# A nanobody against a bacterial HTH crp-type domain

A phenylalanine sits on one of this target's strands, offering an aromatic surface with a lysine close by and a proline-containing loop across the way. The target is a bacterial HTH crp-type domain-containing protein, possibly just one domain of it, and the binder is a nanobody (VHH). All structures and binding effects here came from computation, and none was measured.

Target sequence: MIQLIEQVTFQKLDQRLAAILLRRGPALHTTHQQLADELGSVREVISRLLNDFKEQGAVAVERGKIFVLKETILQQIAQTEGDFSH

Starting nanobody: QVQLVESGGGLVQPGGSLRLSCAASRSLSSFDFAGWYRQAPGKERESVASHDSDGTIIYADSVKGRFTISRDNAKNTVYLQMNSLKPEDTAVYYCTTKRWDEPPSSWGQGTQVTVSS

Folding the sequences together gives this model.
Amino acid sequence: MIQLIEQVTFQKLDQRLAAILLRRGPALHTTHQQLADELGSVREVISRLLNDFKEQGAVAVERGKIFVLKETILQQIAQTEGDFSH
Amino acid sequence: QVQLVESGGGLVQPGGSLRLSCAASRSLSSFDFAGWYRQAPGKERESVASHDSDGTIIYADSVKGRFTISRDNAKNTVYLQMNSLKPEDTAVYYCTTKRWDEPPSSWGQGTQVTVSS
């Protein structure tokens, strides 16, 4: 029971962020702080993840907006299984 | 409840031009975002061009300088002017619109663009 709860809570933040972008896309009017609140994280972590997605060509990031450019990249990130050995 | 109909596709030679249209069932001034997407055989759908109500325009790198997104609010229509077409532009082209914090319109049937000599 406890291991199942921990397994659910270990899903990586980048997977969860990618899933939100796919679900709410292809254009989001949101701030990095609002995404952090939704994901139980902090703004700086969300900003770093979004920059990583941008560098991969998956999104464009503008003030208060996020545009999904290539869903395939986000789908691969969201479908990556978590590694519980960490 | 927004219905979108794509049109204007066809067969064109490399270097040619086409103008795609996306007619909306509601006023475009009530939507925050409009975008054109394409899906080539065996590939995933990708963004081609987008335009929002604040004037932000995003183009895919592969189409910059060749494609232009525009809209005519009086005709409730979003356009994609495609110039200098290449065989790699061959795809089904789709449009979508969205209000912020709402789901986008459902994908329609799209319009086929084929660039072949």

Numbering runs sequentially along each chain rather than following an antibody scheme. That phenylalanine is target F67, and in the starting model the binder's F33, T56 and I58 gathered around it. Binder D52 and D54 paired with target K65, while CDR3 lay along target R24 to H29. A script chose the replacements, all in the binder, and each variant was compared with its parent sequence, meaning the best design up to that point.

## The strand carrying target K65 and F67

Where D54->S was made, the binder's predicted affinity was preserved. In CDR2, D54 had rested against target K65 and formed a salt bridge with it, and serine offered the same lysine a hydrogen bond instead. A small polar group seemed sufficient here, perhaps because binder D52 could still supply a negative charge. The parent sequence stayed as it was.

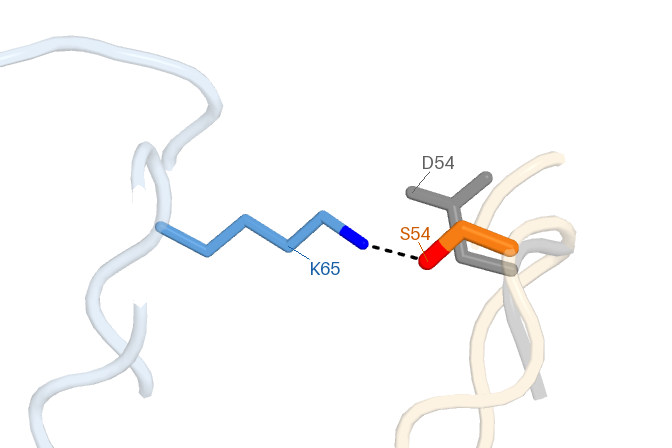
D54->S beside target K65, with the old side chain in gray, the new one in orange and target residues in blue. These views use one predicted model apiece and draw its polar contacts as dashes; the description keeps to bonds found in a majority of the models.

For the F33->L + I58->Q variant, the computed strength of binding shrank. F33 in CDR1 had lain against target P26, A27 and F67, and I58 in CDR2 had also touched F67. The variant could not be placed reliably on the target, so there were no new contacts to read. Both replacements reduced the nonpolar surface facing F67, but their effects could not be separated, and neither was kept.

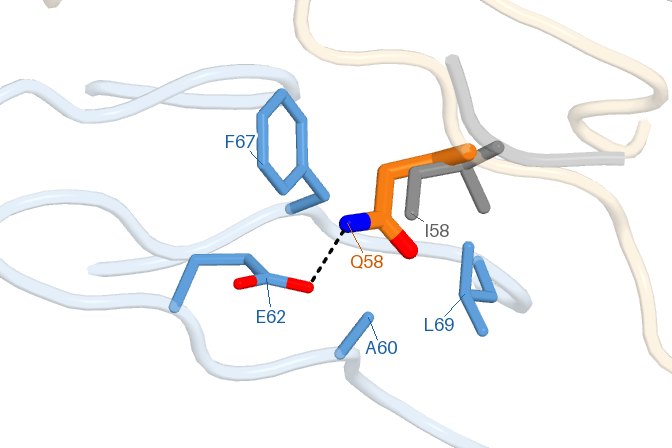
I58->Q with target A60, E62, F67 and L69.

T56->I in the binder gave what was likely a better binder than the parent sequence. Threonine at this CDR2 position had touched only target F67, whereas isoleucine also reached E62 and K65. Isoleucine keeps threonine's branched shape but trades the hydroxyl for more hydrocarbon, which plausibly suited both the aromatic ring and the aliphatic stems of those charged side chains. This variant became the parent sequence.

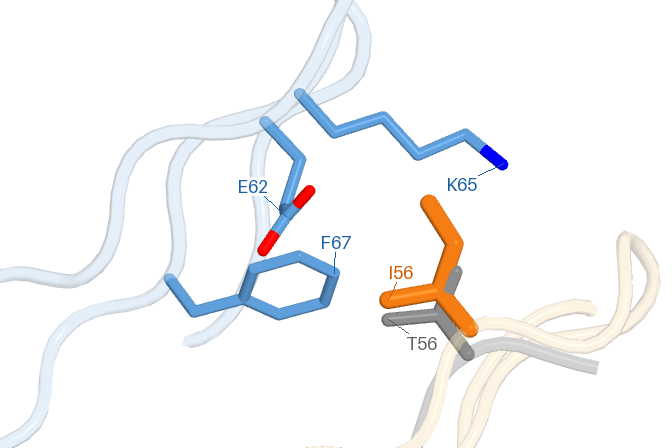
T56->I with target E62, K65 and F67.

## CDR2 and CDR3 across the site

For the I58->L + P103->D variant, binding to the target probably improved. In the parent model I58 had contacted target A60, E62 and F67, while leucine touched only F67. P103 in CDR3 had lacked a stable partner, and aspartate now lay against target R24 and formed a salt bridge with it.

Elsewhere, binder Y37 gained a hydrogen bond to the backbone of target V68 and binder E44 paired with target K70, while binder K98 and P104 came away from target P26. With two replacements and several shifted contacts, the gain could not be assigned to either alone. Both were carried forward.

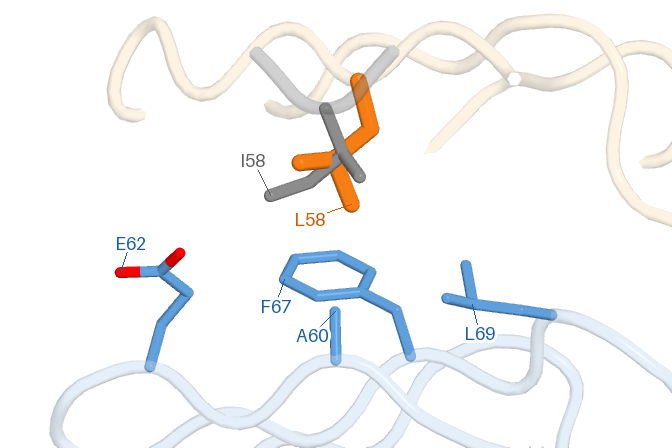
I58->L with target A60, E62, F67 and L69.

Where L58->V + W100->F was made, predicted affinity slipped. Valine kept the contact with target F67 and added A60. In CDR3, phenylalanine touched the same target residues as tryptophan had: A27, L28, H29 and K65. In the framework, E44 lost its salt bridge to target K70, and R45 lost a backbone hydrogen bond to target E71. The smaller side chains may have filled the interface less well, though neither was tested alone. The pair was dropped.

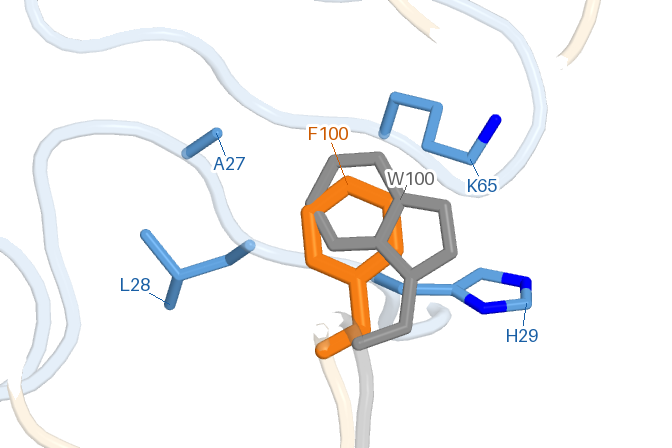
W100->F with target A27, L28, H29 and K65.

For the D52->G + S105->R variant, the modelled strength of binding shrank sharply. D52 in CDR2 had formed a salt bridge with target K65, and S105 in CDR3 had hydrogen-bonded to the backbone of target G25. No trustworthy complex emerged for the variant. Glycine removed a charge partner, while arginine put a long, positive side chain near the target backbone and R24. Either could have done the damage, and both were discarded.

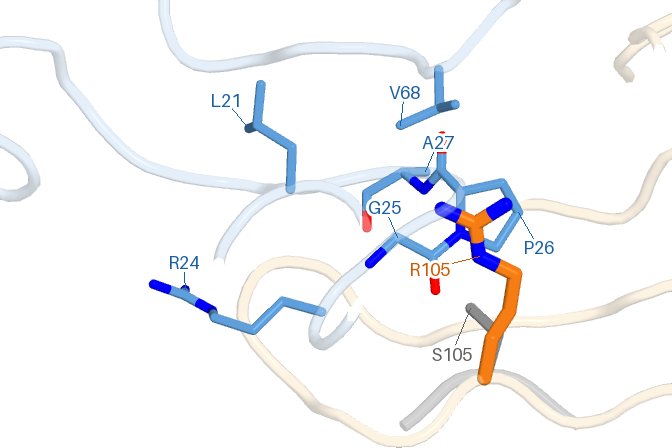
S105->R, laid onto the earlier design's pose, with target L21, R24, G25, P26, A27 and V68.

## The binder residues around target F67 and K65

F33->L in the binder, this time alone, gave what was likely a poorer binder than the parent sequence. Phenylalanine had spanned target P26, A27 and F67, but leucine only grazed A27 and F67. Being hydrophobic was apparently not enough, and the reach and flat face of the ring seemed to matter. F33 stayed.

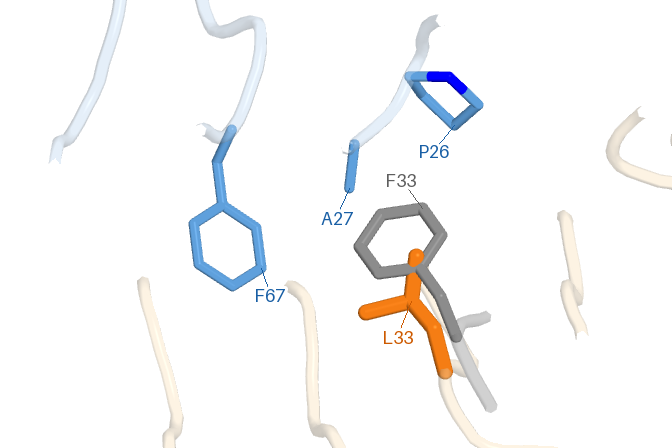
F33->L with target P26, A27 and F67.

For the D54->W variant, binding to the target probably deteriorated a great deal. Tryptophan leaned on target K65 where aspartate had made a salt bridge. Since serine had been tolerated in the starting design, the missing charge alone was an unlikely explanation. More plausibly, a bulky ring was a poor substitute for a small polar group beside the lysine. The replacement was dropped.

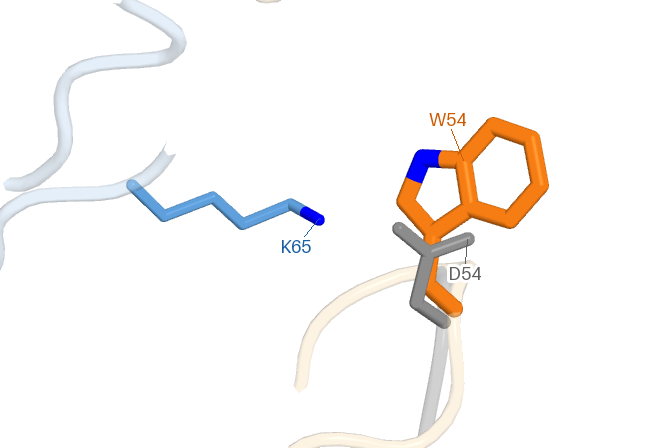
D54->W beside target K65.

Where L58->I was made, predicted affinity was preserved. Both isomers rested on target F67, suggesting that either could supply the nonpolar surface needed there. The salt bridge from binder E44 to target K70 disappeared without an evident cost. The parent sequence kept L58.

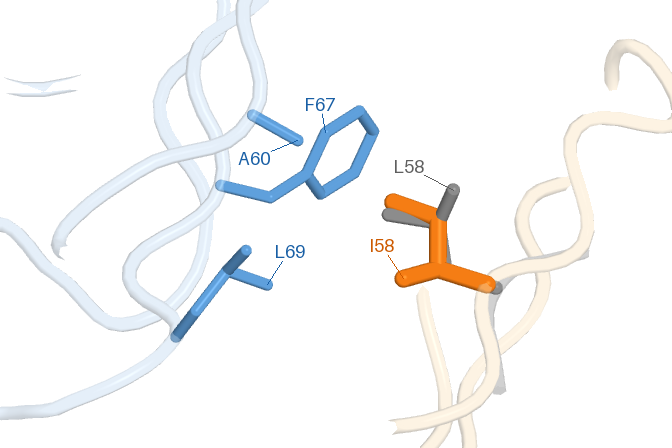
L58->I with target A60, F67 and L69.

For the D54->Y variant, the computed strength of binding shrank steeply. Tyrosine lay against target K65 in place of the salt bridge, and binder E44 again lost target K70. Despite its hydroxyl, tyrosine did not reproduce serine's hydrogen bond to K65. Together with the tryptophan result, this suggested that position 54 needed a compact polar residue, and D54 was retained.

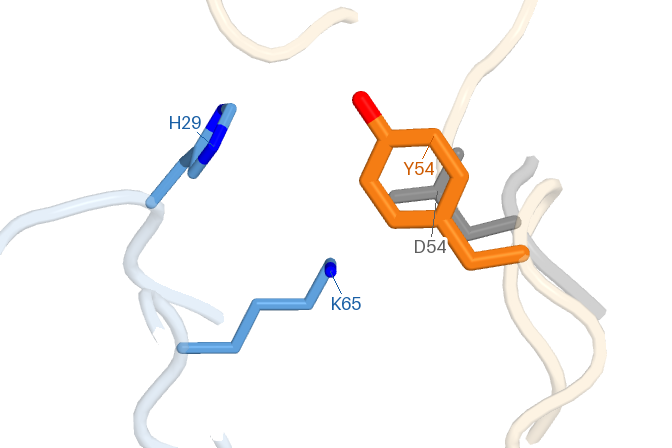
D54->Y with target H29 and K65.

## Target R24 to A27 and its partners

D103->Q in the binder was likely on par with the parent sequence. Glutamine still lay against target R24 but could not form the salt bridge, and the pairing of binder E44 with target K70 was also absent. Neither ion pair therefore looked essential. With the return to I58 also neutral, the earlier gain from I58->L + P103->D may have come from replacing the proline, although no variant tested that directly. D103 stayed.

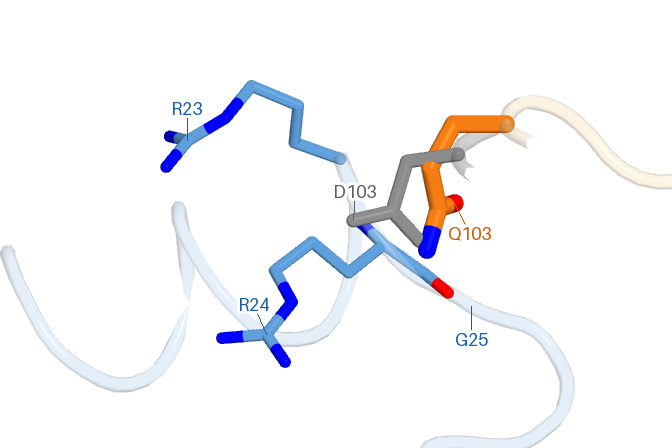
D103->Q with target R23, R24 and G25.

For the F33->G variant, binding to the target probably deteriorated severely. Glycine removed the whole side chain that had bridged target P26, A27 and F67, and the binder no longer settled into a dependable position. A gap in the middle of the interface would explain why this fared worse than leucine. It was not kept.

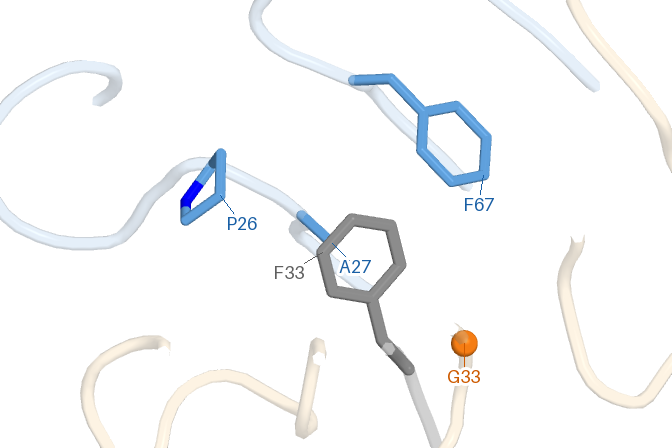
F33->G with target P26, A27 and F67.

Where D52->G + S105->D was made, predicted affinity fell a long way. The parent's salt bridge to target K65 and hydrogen bond to target G25 had no readable counterparts, because the modelled arrangement was too uncertain. Opposite charges at position 105 had now given similar results, which cast suspicion on the shared D52->G. Still, position 105 might simply have had no room for either side chain. Neither replacement was carried forward.

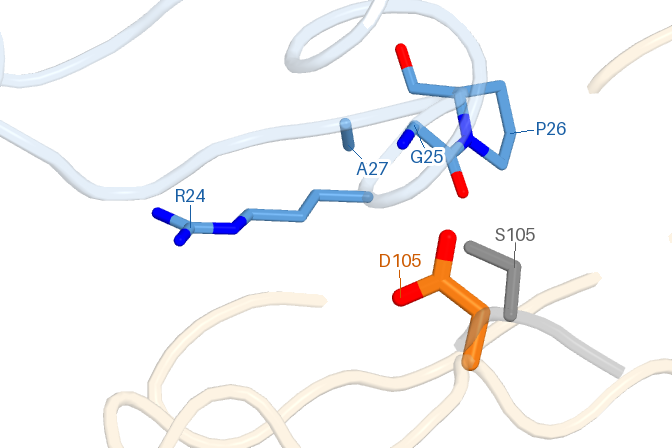
S105->D with target R24, G25, P26 and A27.

For the F33->E variant, the expected strength of binding shrank drastically. The ring's contacts with target P26, A27 and F67 gave way to a complex that could not be modelled with confidence. A carboxylate is costly to bury against such a nonpolar patch, and nearby target K65 apparently offered no rescue. The parent sequence kept F33.

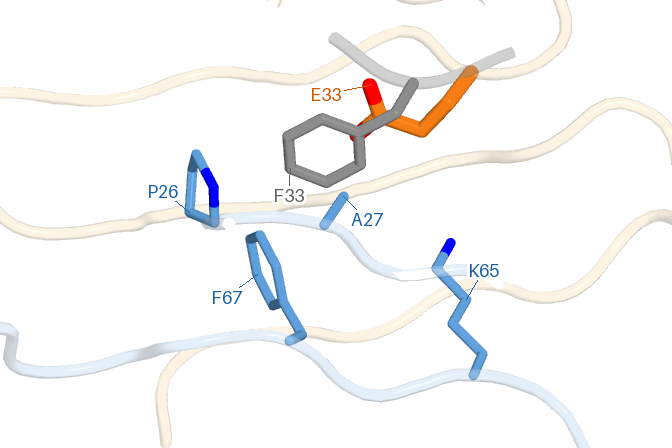
F33->E with target P26, A27, K65 and F67.

S105->G in the binder gave what was likely a far better binder than the parent sequence. Serine had hydrogen-bonded to the backbone of target G25, and with glycine the bond ran directly from backbone to backbone. Having no side chain, glycine may have let CDR3 approach more closely or adopt a more comfortable conformation. That would also fit the arginine and aspartate results, though D52->G confounded both. This variant became the parent sequence.

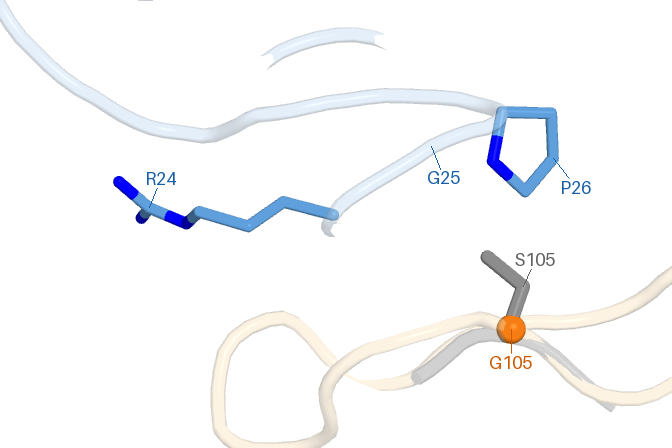
S105->G with target R24, G25 and P26.

## Position 58 beside target F67

For the L58->I variant, now in the G105 background, binding to the target probably persisted unchanged. Isoleucine touched target F67 just as leucine had, again suggesting little preference between the two. L58 was retained.

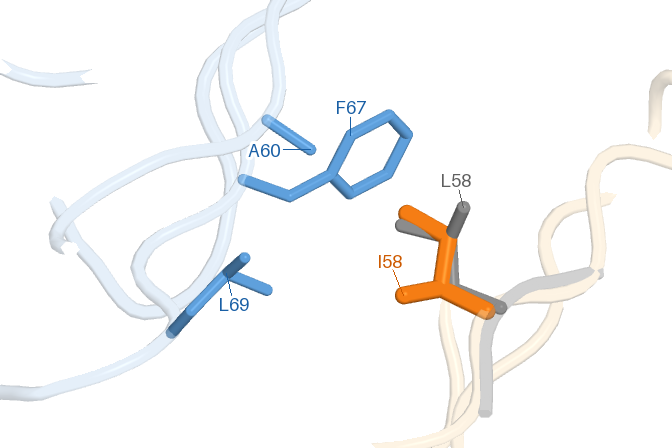
L58->I with target A60, F67 and L69.

## The complete interface

The best design carried T56->I + I58->L + P103->D + S105->G. It was predicted to bind far better than the starting nanobody, and its interface was modelled with confidence.

Final nanobody: QVQLVESGGGLVQPGGSLRLSCAASRSLSSFDFAGWYRQAPGKERESVASHDSDGIILYADSVKGRFTISRDNAKNTVYLQMNSLKPEDTAVYYCTTKRWDEDPGSWGQGTQVTVSS

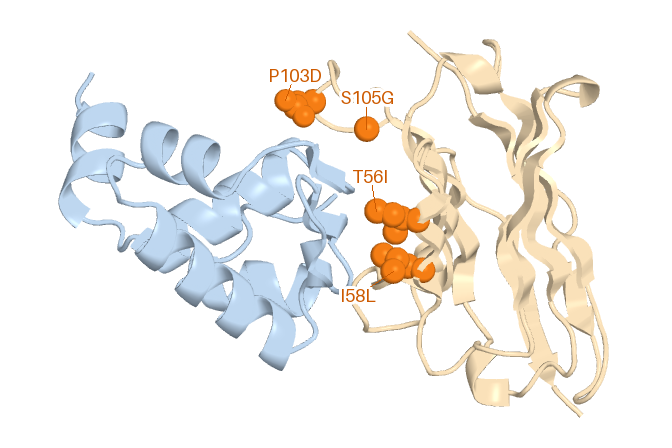
The whole final complex, with the target in pale blue, the binder in pale orange and the side chains that differ from the start as orange spheres.

The predictions favored a nonpolar center around target P26, A27 and F67. That meant phenylalanine at binder position 33, isoleucine at 56, and leucine or isoleucine at 58. Smaller or charged residues at 33 were the clearest thing to avoid there.

Beside target K65, they favored aspartate or serine at 54 and disfavored large aromatics. Keeping D52, and W100 over target A27 to H29, looked prudent, though each was only ever replaced alongside another residue. Binder Y37, R45 and S47 also hydrogen-bonded to the target backbone at V68, E71 and L69 respectively, but these framework positions were never varied.

Along target R24 and G25, the predictions accepted either aspartate or glutamine at binder position 103, and strongly favored glycine at 105, where the two backbones met.